The binder covers a helical surface of an actinomycete DUF1801 domain-containing protein, where hydrophobic side chains lie among charged ones. It is a nanobody of 112 residues, numbered sequentially along the chain rather than by an antibody scheme.

Target sequence: MAETSTGLSATERAAVKQRAKELRDQEKAGKSREAGTAAVLEAIAKLGDDDRSLAEGLHRVVGEVAPQLVPKTYYGFPGYANDEGKVVLFLKPSSKFKERYATFTFEDRSTLDDGDIWAVAFAAHRWSPAVEKKVRELVKAATA

Starting nanobody: EVQLVESGGGLVQAGGSLRLSCVASGITISNKILAWYRQPPGNERDWVATIASKTTYYADSVKGRFTVSRDNAKNTLYLQMNSLEPEDTATYYCWDYTNNIWGQGTLVTVSS

Computed backbone of the complex, before any changes:
């Protein structure tokens, strides 16, 4: 009848210590997710109309399709990271680079692989039902 | 000149409700992304809620209890706060990310 950590076996003490660490890491990740969400929403709010429509749409789609991803700004852009903290995809706004289009860009941790060559960047002008349909498909495939 | 003016704060018992208002002038708030933040006594400002074009977002501590909305005709952002807890005691600010403008804040005190 071991009632304290000092009364537990070495195996039991190790298990308790590991669980305590896991709970602290979960709390830290939760606070990081809220901070990341606020930061990404701020980055989105500062975009011009067309870029903002794409970023808002992407944010909503990621939350619906790949909720395990954590919002995280990437070079100041709206991004979404995996549980290792690696950005899987982000929106590259058109206006910051004086380009005709924004780009949904998929990074090294995405799972869009298809043979020896595949697309990882997709140009878009503004959010629409057609863009939403494609982005949903891409986000599902990239996070499968 | 762009201004945001919060109102509706006050003293309320735990379990009670308040509705905060943030009236904007000098800008039109329709389709803007706007937020509520709060600053508990002696602490940093914390994000509370954001309203975007089609979706609202909430901090975990307020989900299910708080609702952000806007009335474009009145150029006003709202925060409906239900089931208030003492931990909700703070000065509440509305925030316009686009223009980097805060309101003056409205104090909410929740007594046990």
């Amino acid at each position: 009848m071991a009632e304290t950590s000092t009364g537990l076996s070495a195996t039991e003490r190790a298990a308790v210590k590991q669980r305590a660490k896991e709970l602290r890491d979960q709390e830290k990740a939760g606070k990081s997710r809220e901070a990341g969400t606020a930061a990404v929403l701020e980055a989105i709010a500062k975009l011009g109309d067309d870029d903002r429509s794409l970023a808002e749409g992407l944010h909503r789609v990621v939350g619906e399709v790949a909720p395990q991803l954590v919002p995280k700004t990437y070079y100041g852009f709206p991004g979404y990271a995996n549980d290792e903290g690696k950005v899987v995809l982000f929106l590259k706004p058109s206006s910051k680079f004086k380009e005709r289009y924004a780009t949904f860009t998929f990074e090294d941790r995405s799972t869009l692989d298809d043979g020896d060559i595949w697309a990882v960047a997709f140009a878009a002008h503004r959010w629409s039902p057609a863009v939403e349909k494609k982005v949903r498909e891409l986000v599902k495939a990239a996070t499968a | 000149e762009v201004q945001l003016v919060e109102s509706g704060g006050g003293l309320v018992q735990a379990g009670g409700s308040l509705r905060l208002s943030c009236v904007a002038s000098g800008i039109t708030i329709s389709n803007k992304i706007l937020a509520w933040y709060r600053q508990p006594p002696g602490n940093e400002r914390d994000w509370v809620a954001t309203i975007a074009s089609k979706t609202t977002y909430y901090a975990d501590s307020v989900k299910g209890r708080f609702t952000v909305s806007r009335d474009n005709a009145k150029n006003t952002l709202y925060l409906q706060m239900n089931s208030l807890e003492p931990e909700d005691t703070a000065t509440y600010y509305c925030w316009d990310y686009t223009n980097n403008i805060w309101g003056q804040g409205t104090l909410v005190t929740v007594s046990s």

The covered surface runs from the target's Glu34 to Arg60. The nanobody meets it with all three binding loops (CDR1, CDR2 and CDR3) and with framework residues, including Trp47 and Asp60. Every structure and outcome here is computed, and none is measured. Each variant is built on and compared with the reference, the best design so far, which at first is the starting nanobody.

## Variant 1: position 50

Can you determine whether predicted binding rises after the edit Thr50 to Asn?

Result: No, it falls.

Thr50, in the binder's CDR2, rests against the target's Leu41. With Asn there, the complex cannot be modelled reliably. Asn trades threonine's methyl group for a polar amide, probably a poorer neighbour for a leucine.

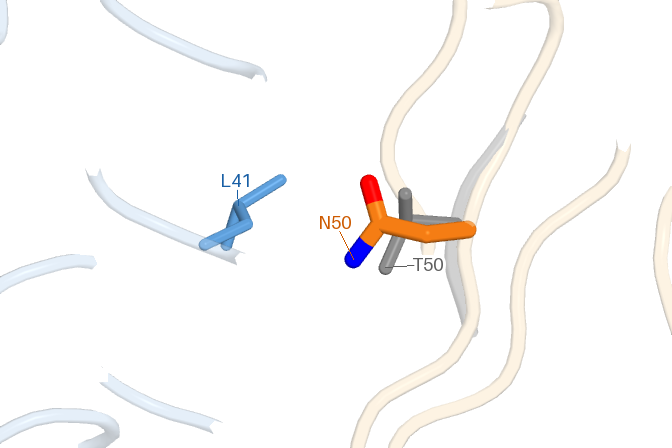
Thr50 to Asn beside target Leu41, laid onto the reference pose, with the old side chain gray, the new one orange and target residues blue. These views use one predicted model apiece and draw its polar contacts as dashes; the description keeps to bonds found in a majority of the models.

## Variant 2: position 33

Is binding expected to get worse or better with Ile33 to Ala?

Result: Much worse, most likely.

Ile33, in CDR1, lies against the target's Ile44, Ala45, Arg52 and Glu56. Even charged residues like the last two have carbon stretches that a hydrophobic side chain can cover. The variant's placement is uncertain, but a lone methyl group probably cannot span this patch.

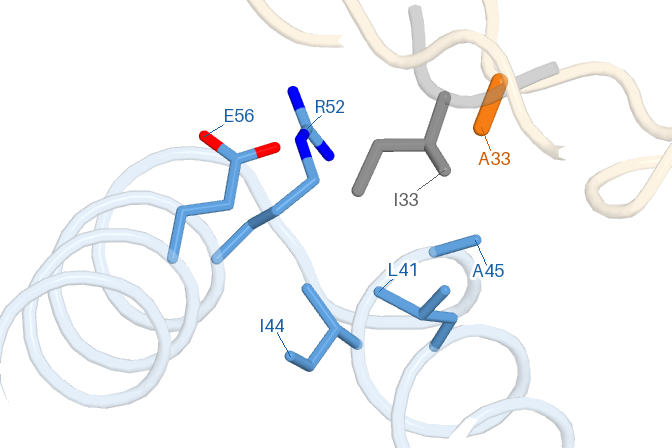
Ile33 to Ala, with target Leu41, Ile44, Ala45, Arg52 and Glu56.

## Variant 3: position 33

What does Ile33 to Pro do to the binder's predicted affinity?

Result: It lowers it sharply.

No dependable arrangement of the two proteins emerges. Proline is nonpolar, but its ring curls back onto the backbone and would lack isoleucine's reach toward the target's Ile44 and Ala45. It may also distort CDR1.

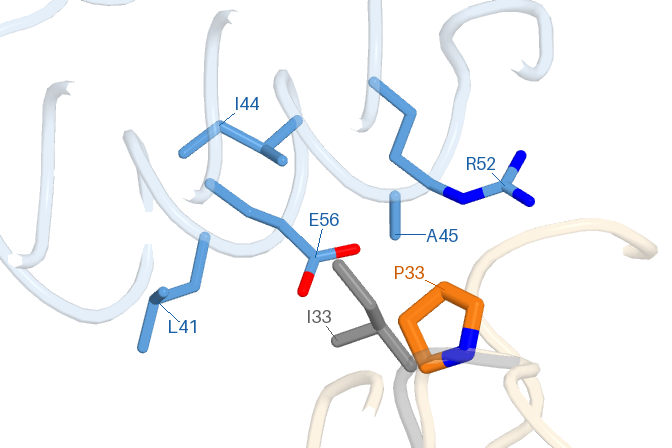
Ile33 to Pro, laid onto the reference pose, with target Ile44, Ala45, Arg52 and Glu56.

## Variant 4: position 33

How would you characterise the effect of Ile33 to Val on modelled binding?

Result: Unfavourable. Modelled binding suffers, though less than with Ala or Pro.

Valine keeps isoleucine's branched shape and is just one carbon shorter, yet the binder's position becomes uncertain. The milder loss suggests that branching helps, while full length is needed to cover the patch around the target's Ile44.

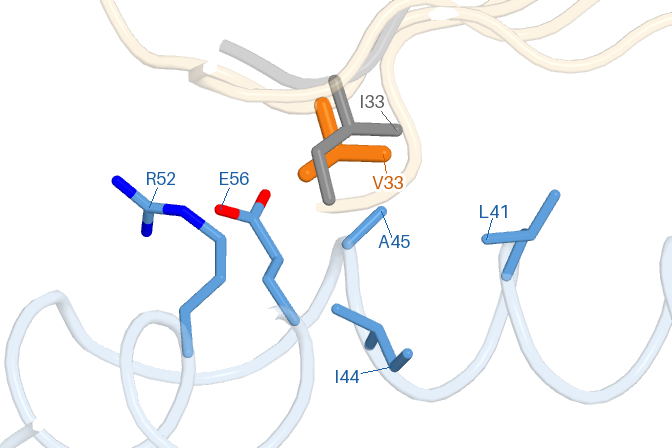
Ile33 to Val, with target Leu41, Ile44, Ala45, Arg52 and Glu56.

## Variant 5: position 53

Does predicted binding rise after Ser53 to Gly?

Result: No, it falls steeply.

The binder's Ser53, in CDR2, hydrogen-bonds to the target's Glu56 through both backbone and side chain. The Gly variant yields no trustworthy complex. Glycine removes the hydroxyl and adds flexibility, so it may undermine both bonds at once.

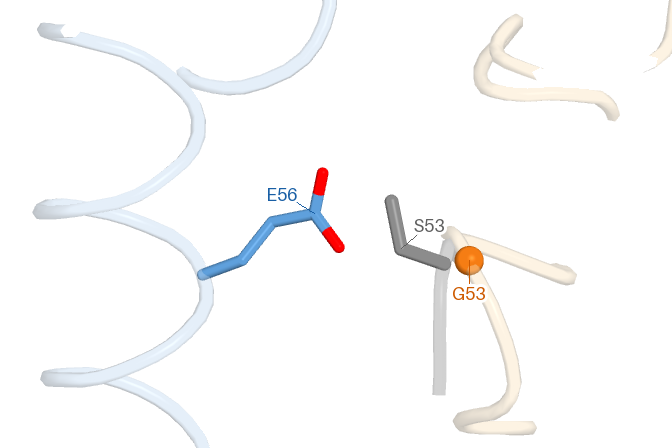
Ser53 to Gly, laid onto the reference pose, with target Glu56.

## Variant 6: position 59

Can you tell whether modelled binding gets worse or better with Ala59 to Gln?

Result: Far worse, most likely.

Ala59, in CDR2, only grazes the target's Glu34, and the Gln variant cannot be placed with confidence. So light a contact does not explain so large a loss. Perhaps there is no room for a longer side chain.

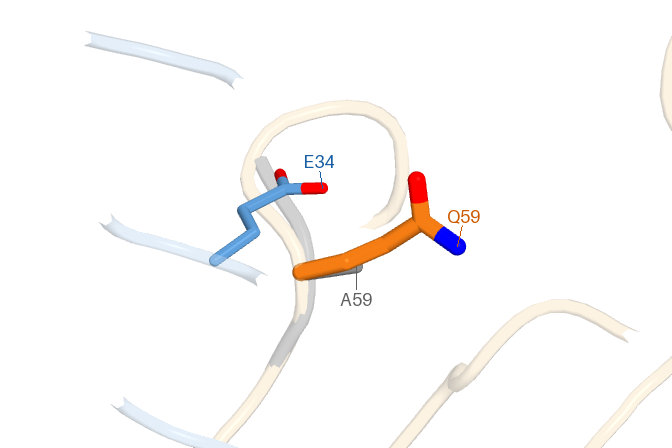
Ala59 to Gln, laid onto the reference pose, with target Glu34.

## Variant 7: position 53

What does Ser53 to Arg do to the expected affinity?

Result: It lowers it greatly.

Arginine could in principle form a salt bridge with the target's Glu56, but no reliable binding geometry appears. It gives up serine's short hydrogen bond and brings a bulky positive group near the target's Arg52. Together with Gly, this suggests that the site needs a small, well-placed hydroxyl.

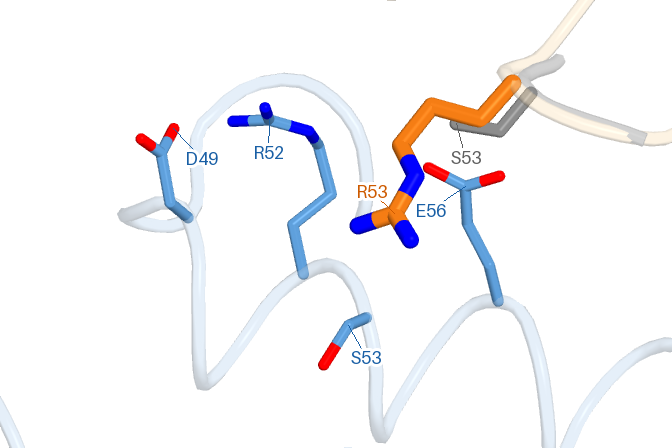
Ser53 to Arg, laid onto the reference pose, with the target's Asp49, Arg52, Ser53 and Glu56.

## Variant 8: position 33

How would you describe the effect of Ile33 to Asp on predicted binding?

Result: Strongly unfavourable. Predicted binding drops a long way.

The model cannot settle on a placement. Aspartate might pair with the target's Arg52, but it would also put a negative charge near Glu56 and against nonpolar Ile44 and Ala45. Shedding water from a charge is costly, and the hydrophobic cover would be lost too.

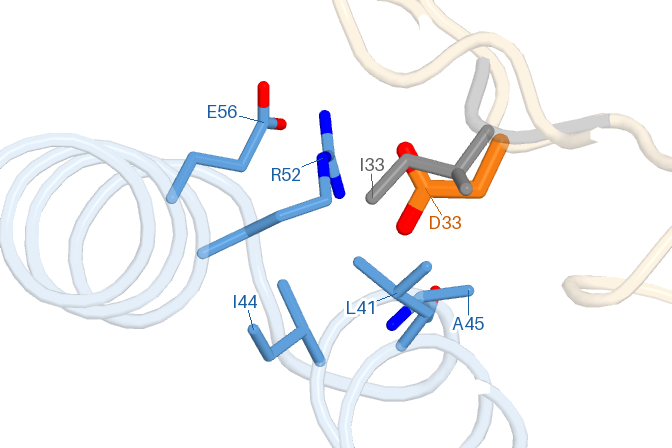
Ile33 to Asp, laid onto the reference pose, with target Ile44, Ala45, Arg52 and Glu56.

## Variant 9: position 98

Can you determine whether computed binding rises after Thr98 to Asn?

Result: No, it falls a great deal.

Thr98, in CDR3, hydrogen-bonds to the backbone of the target's Ala45. With Asn, the docking is in doubt. An amide can also donate a hydrogen bond, but its donor sits one atom farther out, and a backbone partner can hardly move to meet it. That mismatch may be the cause.

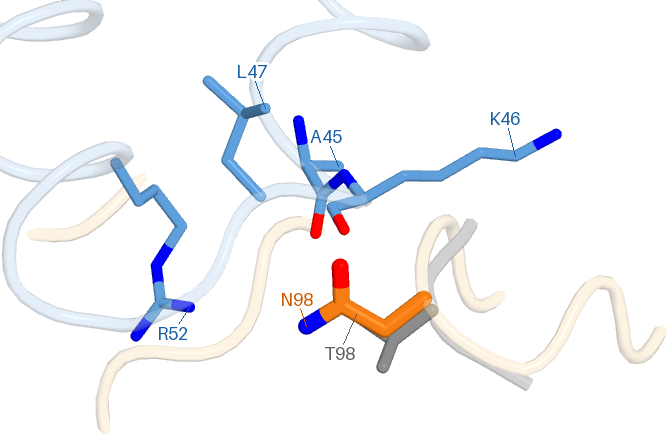
Thr98 to Asn, laid onto the reference pose, with target Ala45, Lys46, Leu47 and Arg52.

## Variant 10: position 50

Is binding predicted to get worse or better with Thr50 to Met?

Result: Much worse, most likely.

Methionine seems a natural partner for the target's Leu41, which Thr50 touches, yet the variant has no convincing bound position. Both a polar and a hydrophobic replacement have now lost ground. Both are longer than threonine, so space may be the limit.

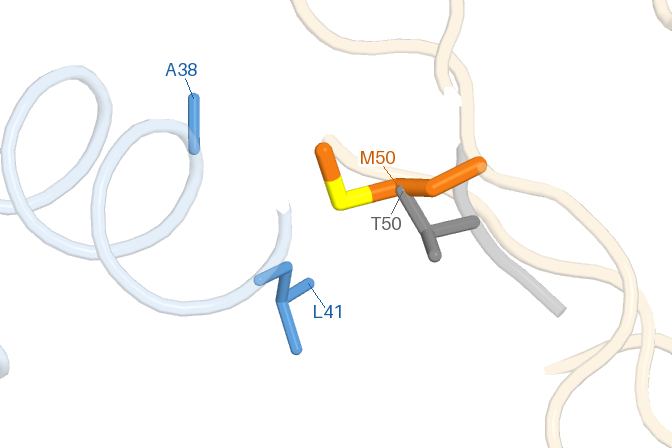
Thr50 to Met, with target Ala38 and Leu41.

## Variant 11: position 97

What does Tyr97 to Pro do to the binder's predicted affinity?

Result: It raises it greatly, and this variant becomes the reference.

Tyr97, in CDR3, lies against the target's Glu42 and Ala45, whereas Pro97 keeps only the Ala45 contact. Elsewhere, the binder's Trp95 now meets Glu42 and its Trp47 reaches Glu34. Removing the large ring may let the nanobody sit closer, and proline may steady the loop. A residue can lose a contact while the interface as a whole gains.

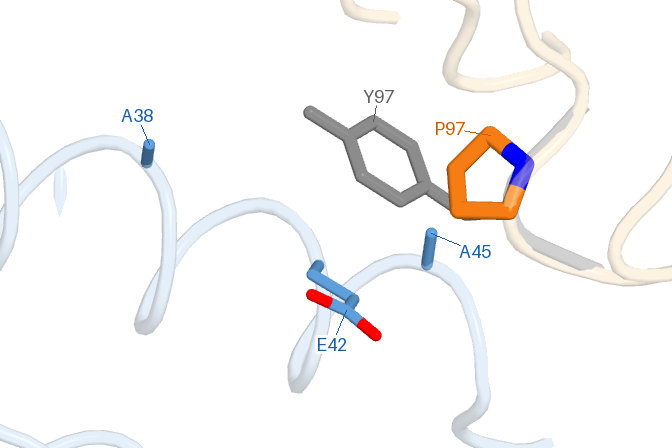
Tyr97 to Pro, with target Ala38, Glu42 and Ala45.

## Variant 12: position 33

With Pro97 in place, how would you characterise the effect of Ile33 to Ala on modelled binding?

Result: Very unfavourable. Modelled binding again suffers badly.

Ile33 still covers the target's Ile44, Ala45, Arg52 and Glu56 in the reference, and shortening it again leaves the complex poorly defined. The gain in CDR3 apparently cannot replace this hydrophobic contact.

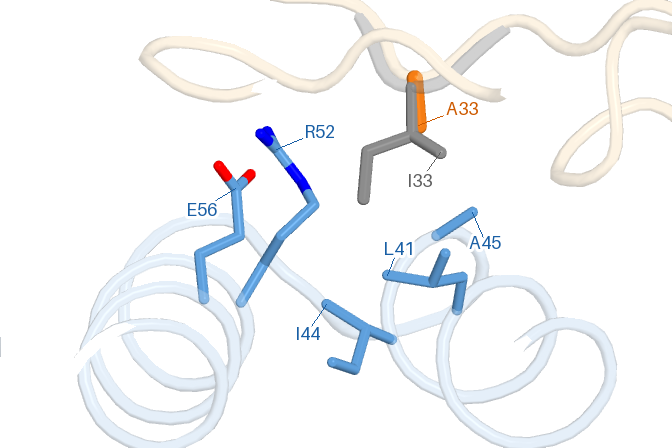
Ile33 to Ala, laid onto the reference pose, with target Ile44, Ala45, Arg52 and Glu56.

## Variant 13: position 50

Does expected binding rise after Thr50 to Leu?

Result: No, it falls sharply.

Leu50 touches the target's Leu41, as Thr50 does, but the nanobody adopts a different pose. The larger side chain probably cannot fit the earlier arrangement, which agrees with the Asn and Met results. Keeping one contact does not mean keeping the interface.

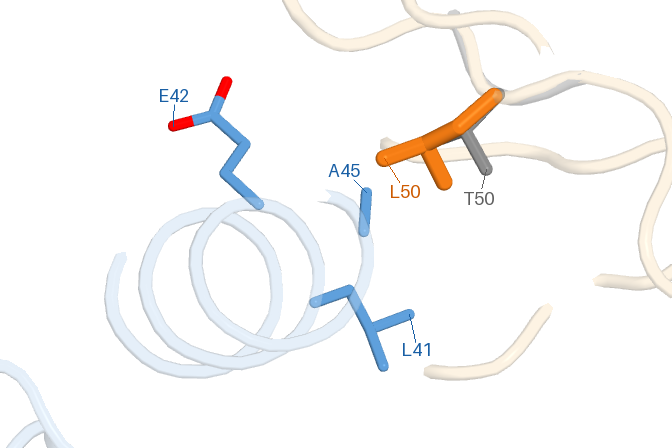
Thr50 to Leu, with the old binder laid onto the new pose and target Leu41, Glu42 and Ala45 drawn.

## Variant 14: position 33

On the Pro97 reference, can you tell whether predicted binding gets worse or better with Ile33 to Val?

Result: Worse, most likely.

This time the contacts can be read. Val33 keeps the target's Ala45 but loses Ile44, Arg52 and Glu56. The binder's Trp47 picks up Leu41, which apparently does not compensate. This supports the idea that isoleucine's extra carbon supplies the reach.

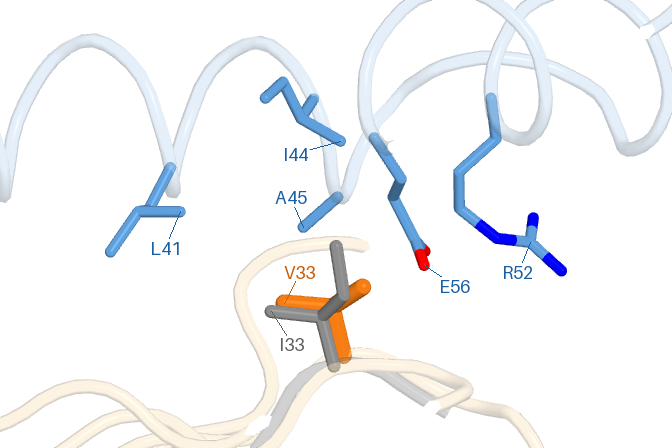
Ile33 to Val, with target Leu41, Ile44, Ala45, Arg52 and Glu56.

## Variant 15: position 57

What does Tyr57 to Leu do to the computed affinity?

Result: It lowers it substantially.

Tyr57, in CDR2, lies against the target's Leu41 and His59, and the Leu variant cannot be docked with any certainty. A broad aromatic ring suits both an aliphatic neighbour and a histidine ring. Leucine is hydrophobic too, but probably too short to bridge the pair.

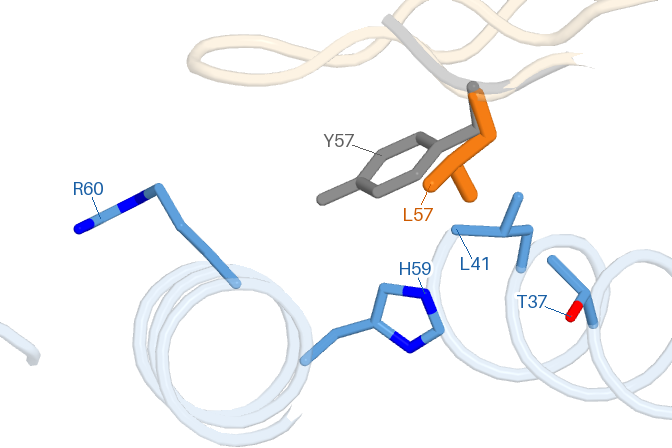
Tyr57 to Leu, laid onto the reference pose, with target Thr37, Leu41, His59 and Arg60.

## Variant 16: position 52

How would you describe the effect of Ala52 to Lys on predicted binding?

Result: Strongly unfavourable. Predicted binding weakens markedly.

Ala52, in CDR2, just brushes the target's Glu56. Lysine offers the opposite charge, but no credible complex results. It may crowd the target's nonpolar Leu41 and Ile44, or disturb the hydrogen bonds of the binder's neighbouring Ser53.

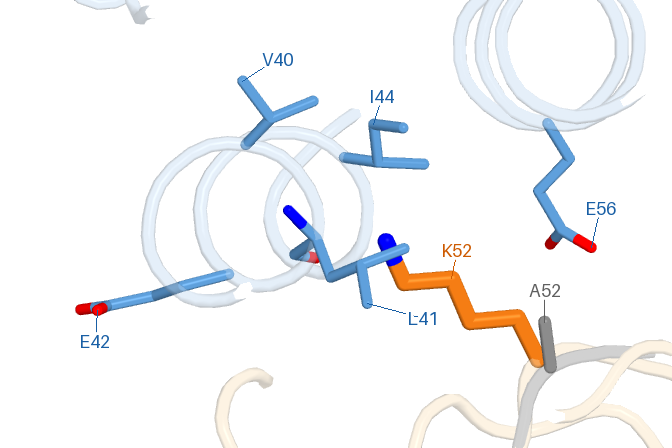
Ala52 to Lys, laid onto the reference pose, with target Val40, Leu41, Glu42, Ile44 and Glu56.

## Variant 17: position 95

Can you determine whether predicted binding rises after Trp95 to Lys?

Result: Yes, it rises. This variant, with Pro97 and Lys95, becomes the reference.

Trp95, in CDR3, rests against the target's Glu42. Lys95 keeps that contact and adds a salt bridge. The binder's framework Tyr37 also gains a hydrogen bond to Glu42, and Pro97 gains a backbone hydrogen bond to the target's Lys46, while Trp47 loses its contact with Glu34.

Lysine probably suits this spot because it replaces existing bulk with a slimmer chain ending in a complementary charge. At positions 52 and 53, by contrast, the positive side chains replace small residues.

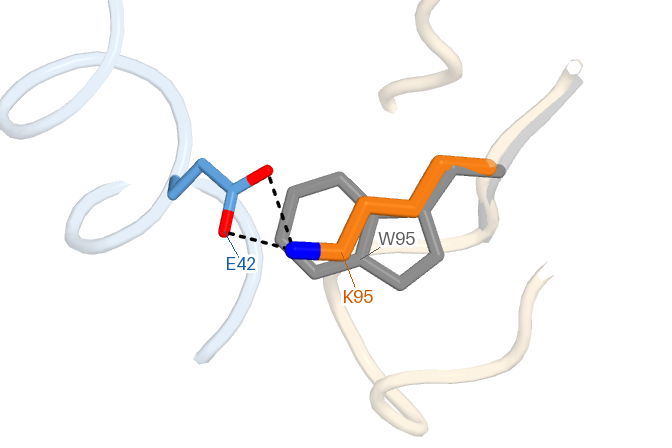
Trp95 to Lys, with target Glu42.

## Variant 18: position 97

Is binding expected to get worse or better with Pro97 to His?

Result: Far worse, most likely.

In this reference, Pro97 touches the target's Glu42 and Ala45. His97 keeps both contacts but loses the backbone hydrogen bond to Lys46. The binder's Tyr37 loses its hydrogen bond to Glu42, and Lys95 no longer lies snugly against that residue, although Ala59 gains contact with the target's Glu34. As with Tyr97, an aromatic ring here may hold the neighbouring residues away from Glu42.

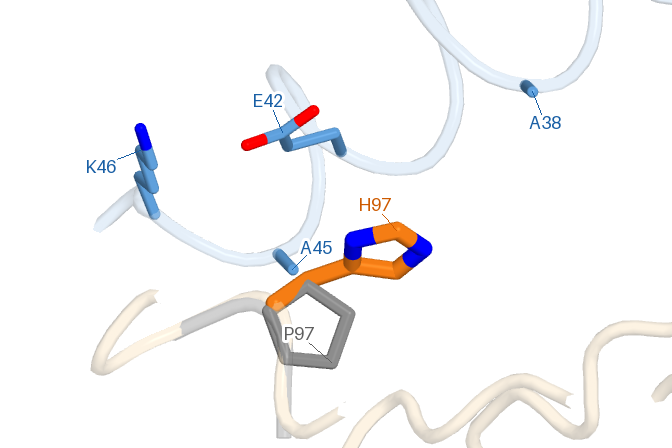
Pro97 to His, with target Ala38, Glu42, Ala45 and Lys46.

## What the predictions favor

The best design overall is variant 17, which carries Tyr97 to Pro and Trp95 to Lys. Its complex is modelled with confidence, and it is predicted to bind far better than the starting nanobody.

Final nanobody: EVQLVESGGGLVQAGGSLRLSCVASGITISNKILAWYRQPPGNERDWVATIASKTTYYADSVKGRFTVSRDNAKNTLYLQMNSLEPEDTATYYCKDPTNNIWGQGTLVTVSS

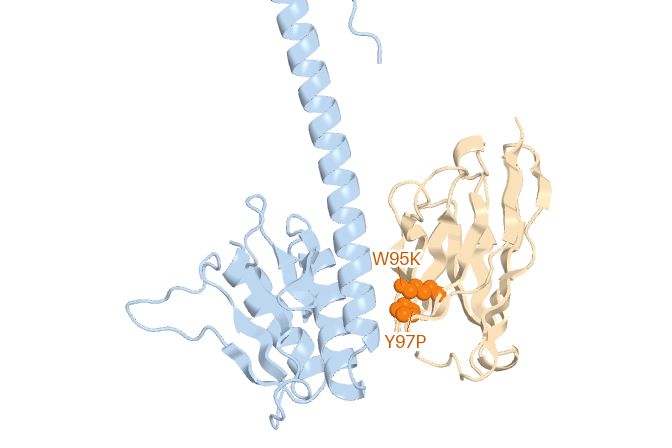
The whole final complex, with the target pale blue, the binder pale orange and the edited side chains, Lys95 and Pro97, as orange spheres.

On the target's nonpolar patch, the predictions favor a close fit: a full-length isoleucine at binder position 33 over Ile44 and Ala45, a compact threonine at 50 against Leu41, and an aromatic tyrosine at 57 across Leu41 and His59. They also favor short hydroxyl side chains at 53 and 98, bonding to the target's Glu56 and the backbone of its Ala45.

Around the target's Glu42, they favor lysine at binder position 95 and proline at 97, a combination that also lets the binder's Tyr37 form a hydrogen bond. The binder's Trp47, against target Thr37 and Ala38, and its Asp60, with a backbone bond to target Glu34, complete the interface, though no variant tests them.

The predictions argue against shortening or charging binder position 33, enlarging 50, 52 or 59, replacing the hydroxyls at 53 and 98, swapping the ring at 57 for leucine, or putting an aromatic ring at 97. They favor a positive charge opposite the target's Glu42, but neither of those tried near Glu56.